Interviewer: The target is a gamma-glutamyl-gamma-aminobutyrate hydrolase family protein from Eubacteriales.

Target sequence: MKKKVLYVERGIDEYGLYEGMQDAMKDLNVELSITLDPKDIEDCDGVIFPGGLPDVDPELYGEENQGSMNLDRTLDDEQMAMIDAAVKAKKPILAICRGMQLVNVYFGGTLIQDLENGTMHKYVPNENKLHDTVCISGTPFAIIYGDTGIVNSAHHQAVKKLGKGFKIGQVWLSGKLSPEQKKEWMEKIENDENLEIECKRTCIIEGMIHKELPIIMVQWHPELMHRDPIKGTLDQDRIFMYFASLLK

Starting binder: PPEIVNLFAATSRSRSSSSSSSSERLAFLLLRRGGEREVELHRFDDDEALAAFVRAVEREMEQ

The two are predicted to dock like this:
Amino acid sequence: MKKKVLYVERGIDEYGLYEGMQDAMKDLNVELSITLDPKDIEDCDGVIFPGGLPDVDPELYGEENQGSMNLDRTLDDEQMAMIDAAVKAKKPILAICRGMQLVNVYFGGTLIQDLENGTMHKYVPNENKLHDTVCISGTPFAIIYGDTGIVNSAHHQAVKKLGKGFKIGQVWLSGKLSPEQKKEWMEKIENDENLEIECKRTCIIEGMIHKELPIIMVQWHPELMHRDPIKGTLDQDRIFMYFASLLK
Amino acid sequence: PPEIVNLFAATSRSRSSSSSSSSERLAFLLLRRGGEREVELHRFDDDEALAAFVRAVEREMEQ
């Protein structure tokens, strides 16, 4: 029997996110359906919270707007209702980019509203932004990818404070850091449950995993890498296979 | 001993051009140890080895 996964959005986007996810799920024999109706949670096997253009409304994490763009509070509220239903039903969740940020906020986390590090992480038309990541030992990220991997990037916001119950699984660390500074960062990441990332161009959270709930989240776009694979990057499909392993 | 929660087997394929990645036969074995979720990633040289592993794990899950 095919597994049924919900894709939480209004409809098909203009950036190929849905199409890439549909292709990835089809390759894994998973049925994907678009919905914003929380009643659909009851009969699904898992839920995907995708990327998208709107930034999360900063009022949702108790902040005034300091660089958030294209706010769509109606979509935020609809997707939050879906997150709440999925979490209460303990459904597997894969959250990507905006989806990761919104799930982080649902669990009490906060966001850096605008990254200061220029175009390294931001979307630029007709450019593939790529950078290294480090996978945190003891997490599924390190199991499926090893110590490091190159990923794409198309975002201007990032996680500042982790939502409750999450661990960091994958990070970007600035190449300007010394080996000793990177080691200090890794110790904080592994040991400080209340770690707060300042907007100082040193560390970006690229992947998160919930300690108890079946939730994995990434800041990068594996669905776009599935659609247009890039030589030298990590195997994006392993995150989809891991998510599929969570489906009962 | 950890509890086996789930098993997922897949061939790792790229939609890349015909320039070619190699296929890998993978099994993701999901475990629970003391309330914590863990995953093991197992790689196999051929379909027969993967199938044998899957059958062995499925027998253990049924007991």
């Amino acid at each position: 029997m095919k597994k049924k996964v919900l894709y939480v959005e209004r409809g098909i986007d203009e950036y190929g996110l849905y199409e890439g996810m549909q292709d990835a799920m089809k390759d894994l024999n998973v049925e994907l359906s678009i919905t914003l109706d929380p009643k659909d949670i009851e009969d699904c096997d898992g839920v995907i919270f995708p990327g998208g253009l709107p930034d999360v409304d900063p009022e949702l994490y108790g902040e005034e707007n300091q660089g958030s763009m294209n706010l769509d509070r109606t979509l935020d509220d609809e997707q939050m209702a879906m997150i709440d239903a999925a979490v209460k039903a303990k459904k597997p969740i894969l959250a990507i980019c905006r989806g990761m940020q919104l799930v982080n906020v649902y669990f009490g986390g906060t966001l850096i509203q605008d990254l200061e590090n220029g175009t390294m992480h931001k979307y630029v038309p007709n450019e593939n932004k790529l950078h290294d990541t480090v996978c945190i030992s003891g997490t599924p990220f390190a199991i499926i990818y090893g110590d490091t991997g190159i990923v794409n990037s198309a975002h201007h916001q990032a996680v500042k404070k982790l939502g409750k119950g999450f661990k960091i699984g994958q990070v970007w660390l600035s190449g300007k850091l010394s080996p000793e500074q990177k080691k200090e960062w890794m110790e904080k990441i592994e040991n400080d449950e209340n770690l707060e990332i300042e907007c100082k161009r040193t560390c970006i959270i690229e992947g998160m995993i919930h300690k108890e709930l079946p939730i994995i989240m990434v800041q990068w776009h594996p669905e776009l890498m599935h659609r247009d694979p890039i030589k030298g990057t990590l195997d994006q499909d392993r995150i989809f296979m891991y998510f599929a392993s969570l489906l009962k | 001993p950890p509890e086996i929660v789930n098993l997922f087997a897949a061939t790792s394929r790229s939609r890349s051009s015909s320039s070619s990645s190699s296929s890998e036969r993978l099994a993701f074995l999901l475990l629970r140890r003391g309330g914590e979720r863990e995953v093991e990633l197992h790689r196999f040289d051929d379909d027969e080895a993967l199938a044998a592993f899957v059958r062995a794990v499925e027998r253990e899950m049924e007991q």

Plausible as they may be, all structures and binding effects here are computed, not measured.

The first candidate replaces F with V at binder position 8, in the first strand, where the ring rests against the target's L28, M241, A244 and S245. Where does it land relative to the reference, our starting design?

Designer: On par in the predictions, so the reference stays. Valine reaches only A244 and S245, but the binder's L26 now meets the target's M241 and its N6 packs against S245, perhaps compensating.

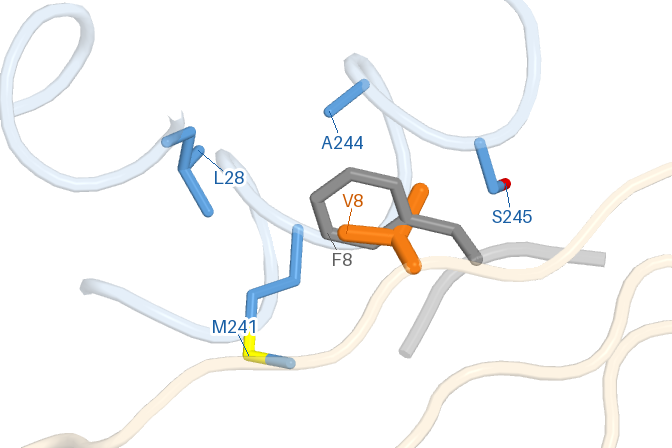
F to V at position 8 beside target L28, M241, A244 and S245, with the old side chain gray, the new one orange and target residues blue. Here and below, any dashes link polar atoms that lie close in one sampled model; the discussion ignores those that don't recur across predictions.

Interviewer: The binder's loop residue N6 hydrogen-bonds to the backbone of target S245 and L247. Is binding up, down or flat after N to S at position 6?

Designer: Predicted to be sharply down, with no reliable docking arrangement. Serine can hydrogen-bond too, but is probably too short to bridge those backbone groups at the end of a target helix.

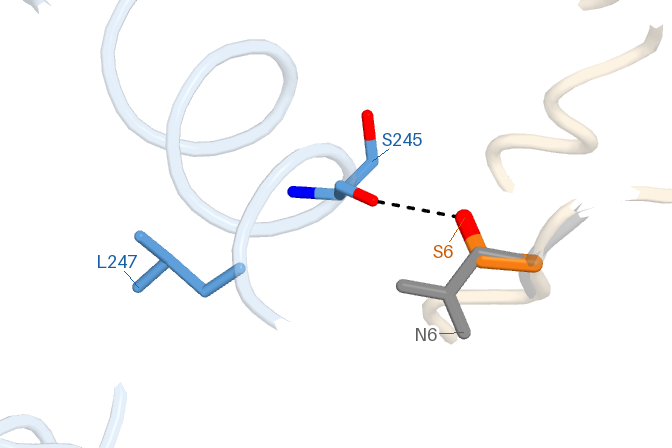
N to S at position 6, with target S245 and L247.

Interviewer: In the binder's third strand, R43 sits near another positive charge, target R238. Does R to E at position 43 weaken or strengthen binding?

Designer: Neither; predicted binding is steady, and the reference stands. Glutamate does form a salt bridge with R238, but such pairs often gain little when water competes for both charges.

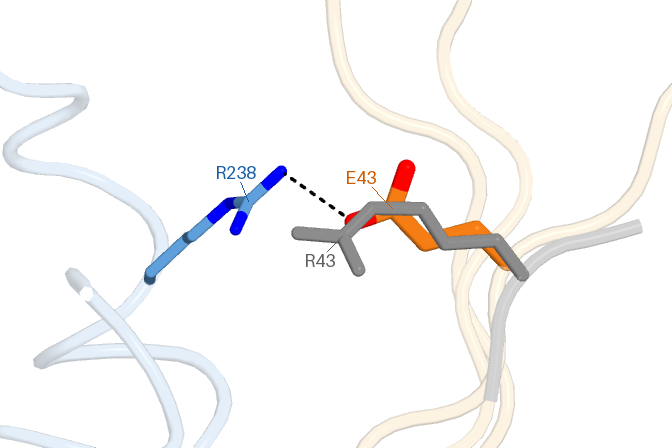
R to E at position 43, with target R238.

Interviewer: L30, in the binder's second strand, leans on target L246. Is L to P at position 30 expected to enhance or reduce affinity?

Designer: It is expected to enhance it, and this becomes the reference. Proline contacts both S245 and L246. The binder's E36 gains a salt bridge with target K167 and packs against K211, while its R37 trades a hydrogen bond to L213 for a backbone pairing with K211. Proline's restricted backbone may settle the neighboring strand into a better fit.

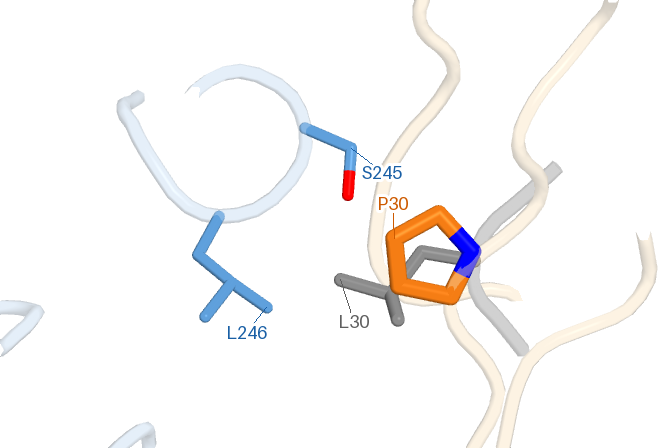
L to P at position 30, with target S245 and L246.

Interviewer: The binder's E24, also in the second strand, forms a salt bridge with target R238. Does it bind better with E to W at position 24?

Designer: No, far worse by prediction. The binder docks differently, with tryptophan against target L28, A244 and S245 and hydrogen-bonded to the L28 backbone. Losing the charge pair, adding bulk, or both may undermine the earlier arrangement.

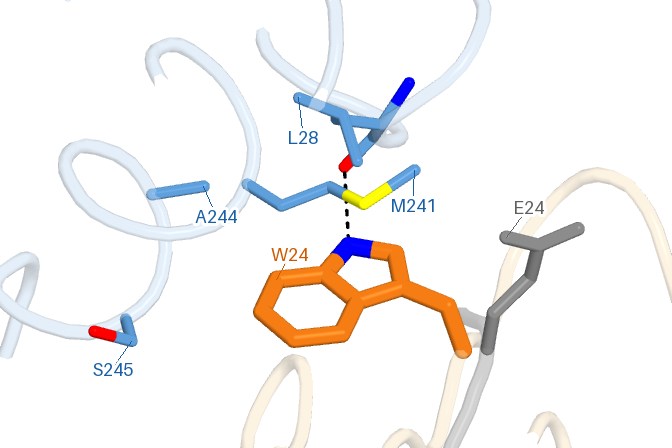
E to W at position 24, with the old binder overlaid on the new pose and target L28, M241, A244 and S245 drawn.

Interviewer: The binder's P2 lies in a loop, without lasting target contact. Where does P to V at position 2 land against the reference?

Designer: About level in the predictions, so it isn't kept. Valine finds no consistent partner either.

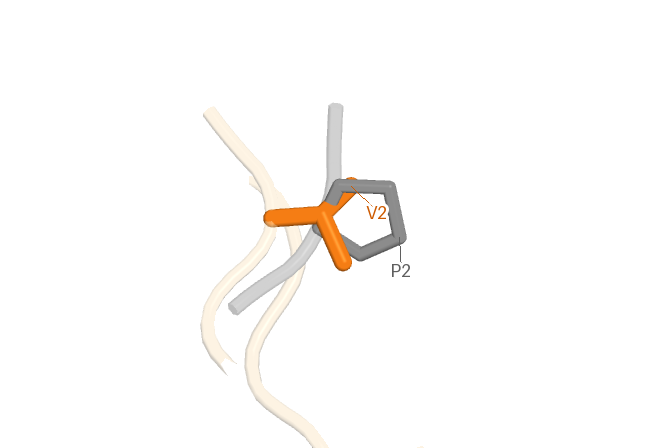
P to V at position 2, with no target residue near enough to draw.

Interviewer: G35, in a binder loop, only grazes target K211 and E212. Up, down or flat after G to Y at position 35?

Designer: Far down, as modelled, and no convincing complex emerges. Tyrosine may crowd the target's loop, or the binder's turn may need backbone angles that favor glycine.

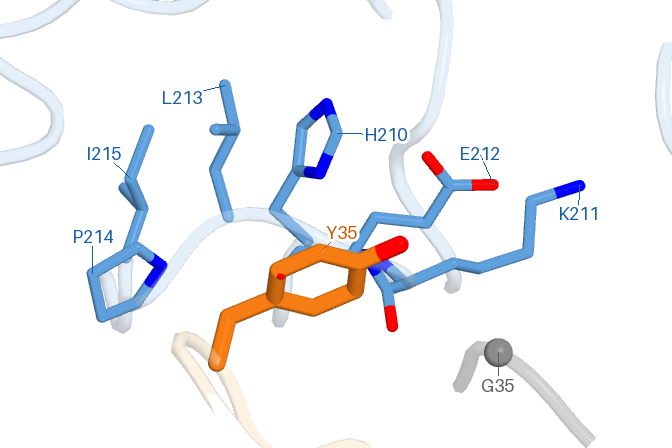
G to Y at position 35, overlaid on the reference pose, with target H210 through I215.

Interviewer: Now E to K at position 36 with V to E at position 39, both in the third strand. E36 pairs with target K167 and touches K211; V39 nestles against P140, I143 and Y242. Weaker or stronger?

Designer: Much weaker in the prediction, with no dependable pose. Lysine would face positive charges, and glutamate would put a charge into a hydrophobic patch. Either could be responsible.

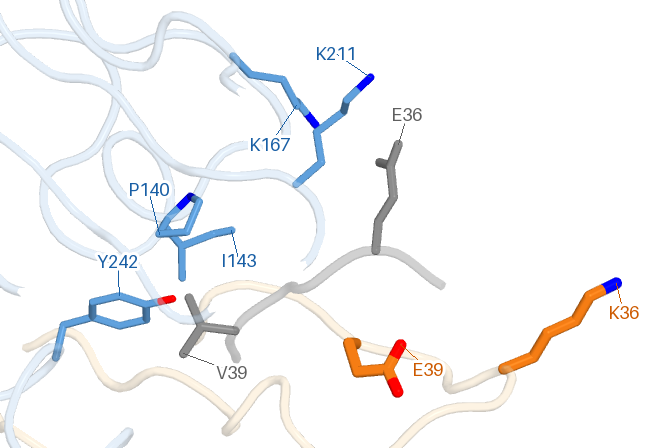
V to E at position 39 and E to K at position 36, overlaid on the reference pose, with target P140, I143, K167, K211 and Y242.

Interviewer: Take S to Y at position 17 with F to E at position 28. The binder's loop residue S17 has no regular partner, while its second-strand F28 packs against target I144, M241 and Y242. Enhancing or reducing?

Designer: Expected to be strongly reducing, leaving the docking uncertain. Swapping a ring for a charge on that nonpolar surface is the likelier cause, though neither replacement appears alone.

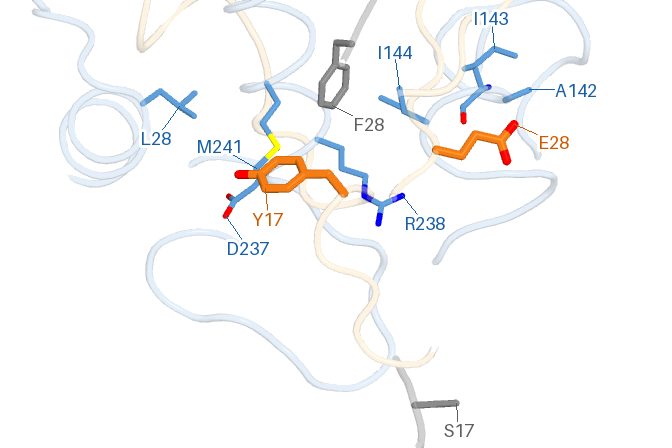
F to E at position 28 and S to Y at position 17, overlaid on the reference pose, with target residues including I143, I144, R238 and M241.

Interviewer: What about R to W at position 15 with R to E at position 37? The binder's loop residue R15 hydrogen-bonds to target Q236. Its third-strand R37 bonds to the backbones of K211 and E212 and lies along E212, L213 and P214. Better binding?

Designer: No, predicted binding is far worse, and no pose is trustworthy. Tryptophan may disrupt the polar contact with Q236, and glutamate may repel E212, but their effects can't be separated.

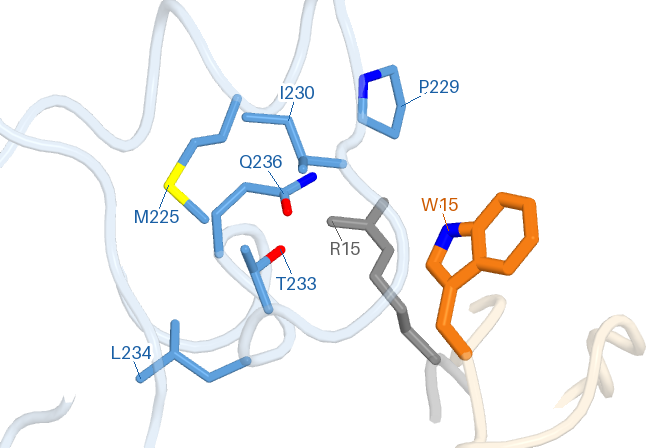
R to W at position 15, with target residues including I230, T233, L234 and Q236.

Interviewer: Another candidate combines N to Y at position 6 with E to V at position 40. The binder's N6 holds the backbone of target S245 and L247; its third-strand E40 just brushes I143. Where does this land?

Designer: Far below the reference in the predictions, without a settled binding mode. Together with the serine result, that suggests asparagine's size and amide suit position 6, though the valine may contribute.

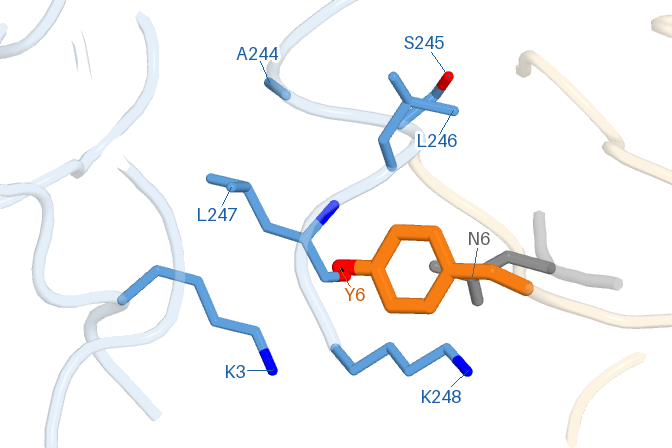
N to Y at position 6, with target K3 and A244 through K248.

Interviewer: Back to the binder's R43, near the like charge of target R238. Up, down or flat after R to W at position 43?

Designer: Flat, as computed, so arginine stays. Tryptophan lies against R238, and the binder's L41 picks up target I143. With positive, negative and aromatic side chains faring alike, this position seems to contribute little.

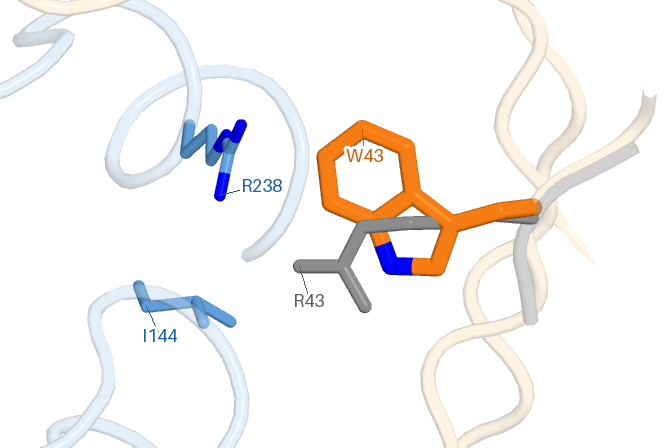
R to W at position 43, with target I144 and R238.

Interviewer: And R to L at position 37, where the binder's arginine bonds to the backbones of target K211 and E212 and packs along E212 through P214? Does that weaken or strengthen binding?

Designer: It is predicted to strengthen it, giving a new reference. Leucine keeps the backbone pairing with K211 and the packing on P214, and gives up the rest. A less flexible, nonpolar side chain may suit that proline ring at a lower cost in shedding water.

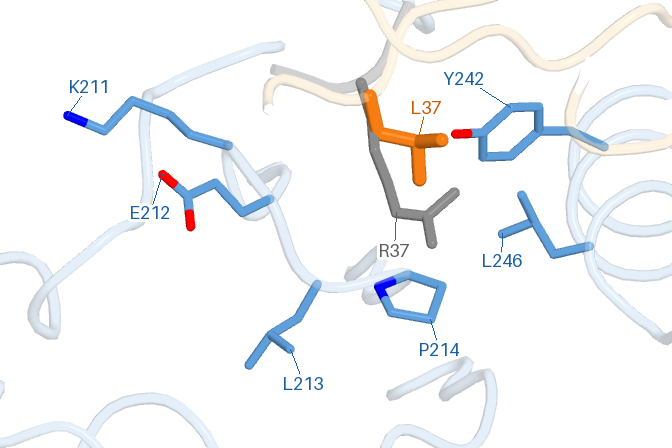
R to L at position 37, with target K211 through P214, Y242 and L246.

Interviewer: Consider E to I at position 24 with E to N at position 40. The binder's E24 pairs with target R238, and its E40 skims I143. Enhancing or reducing?

Designer: Expected to be greatly reducing, with no credible pose. Both candidates lacking E24 fare badly, which points to its salt bridge, although position 40 could share the blame.

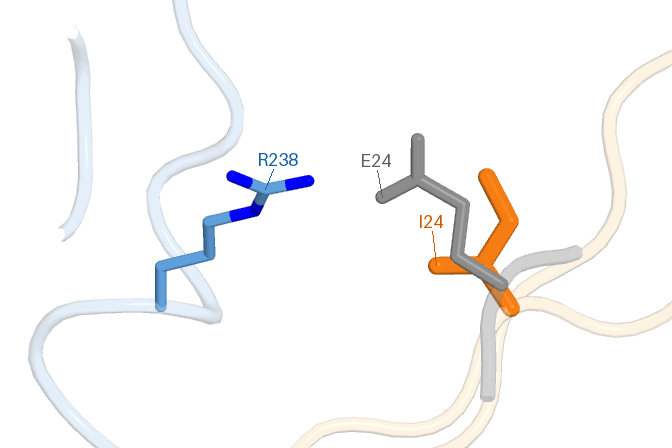
E to I at position 24, overlaid on the reference pose, with target R238.

Interviewer: A27, in the binder's second strand, makes no sustained target contact. Is binding better with A to V at position 27?

Designer: No, it is predicted to be about the same, and alanine stays. Valine also stays clear of the target. The binder's R15 gains a salt bridge with target D235, without evident benefit.

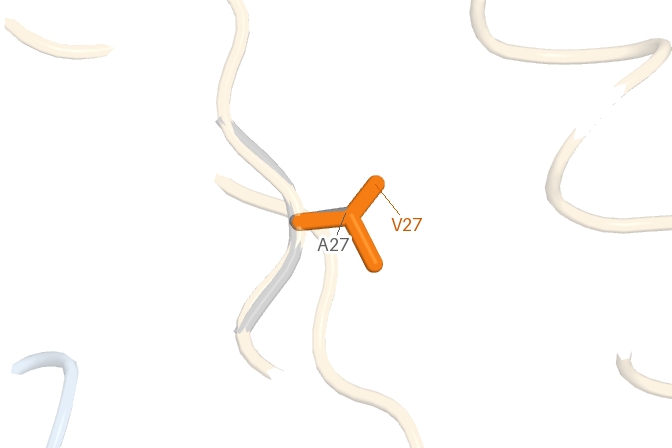
A to V at position 27, with no target residue near enough to draw.

Interviewer: Try A to V at position 10 with R to P at position 13, both in the first strand. The binder's A10 rests on target M241, and its R13 hardly reaches D27. Where does this land?

Designer: Above the reference in the predictions, so both are kept. Valine still packs against M241, while proline has no persistent contact. The binder's R15 gains hydrogen bonds to the side chain and backbone of target T233 and packs against D235. Valine may fill the space better, or proline may orient the R15 loop; neither can be credited alone.

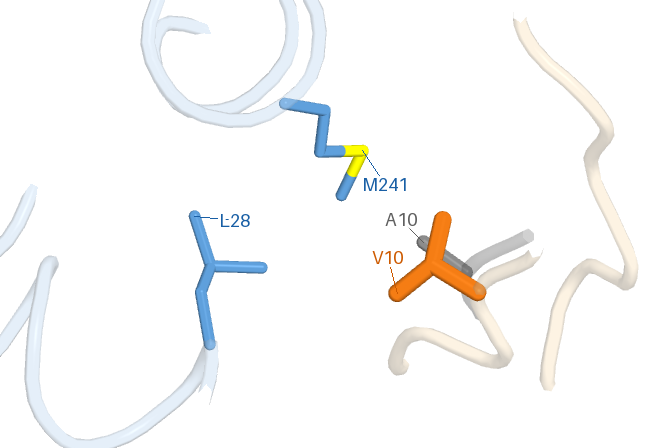
A to V at position 10, with target L28 and M241.

Interviewer: Which design is best overall?

Designer: That one, carrying V10, P13, P30 and L37. It is predicted to bind far better than the start, with a confidently modelled interface.

Final binder: PPEIVNLFAVTSPSRSSSSSSSSERLAFLPLRRGGELEVELHRFDDDEALAAFVRAVEREMEQ

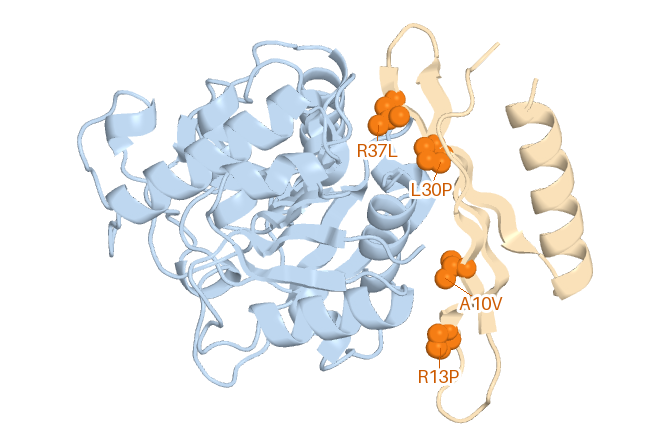
The whole final complex, with the target pale blue, the binder pale orange and side chains that differ from the start as orange spheres.

Interviewer: What does this target want from a binder?

Designer: The predictions favor nonpolar strand residues against its helices: binder F8, V10 and F28 around target M241, P30 on S245 and L246, and V39 on P140, I143 and Y242. They also favor leucine at binder position 37, packing on target P214 while its backbone pairs with K211.

Around that core, they favor binder N6 bonding to the backbone of target S245 and L247, acidic E24 and E36 facing target R238 and K167, and R15 reaching the target's loop around T233 and D235. Support for E36 and R15, as for F28 and V39, rests on contacts and paired replacements.

Binder positions 2, 27 and 43 tolerate the replacements tried, and position 8 accepts valine. The predictions argue against replacing N6 or E24, adding bulk at G35 and, less certainly, putting charges at binder positions 28 or 39.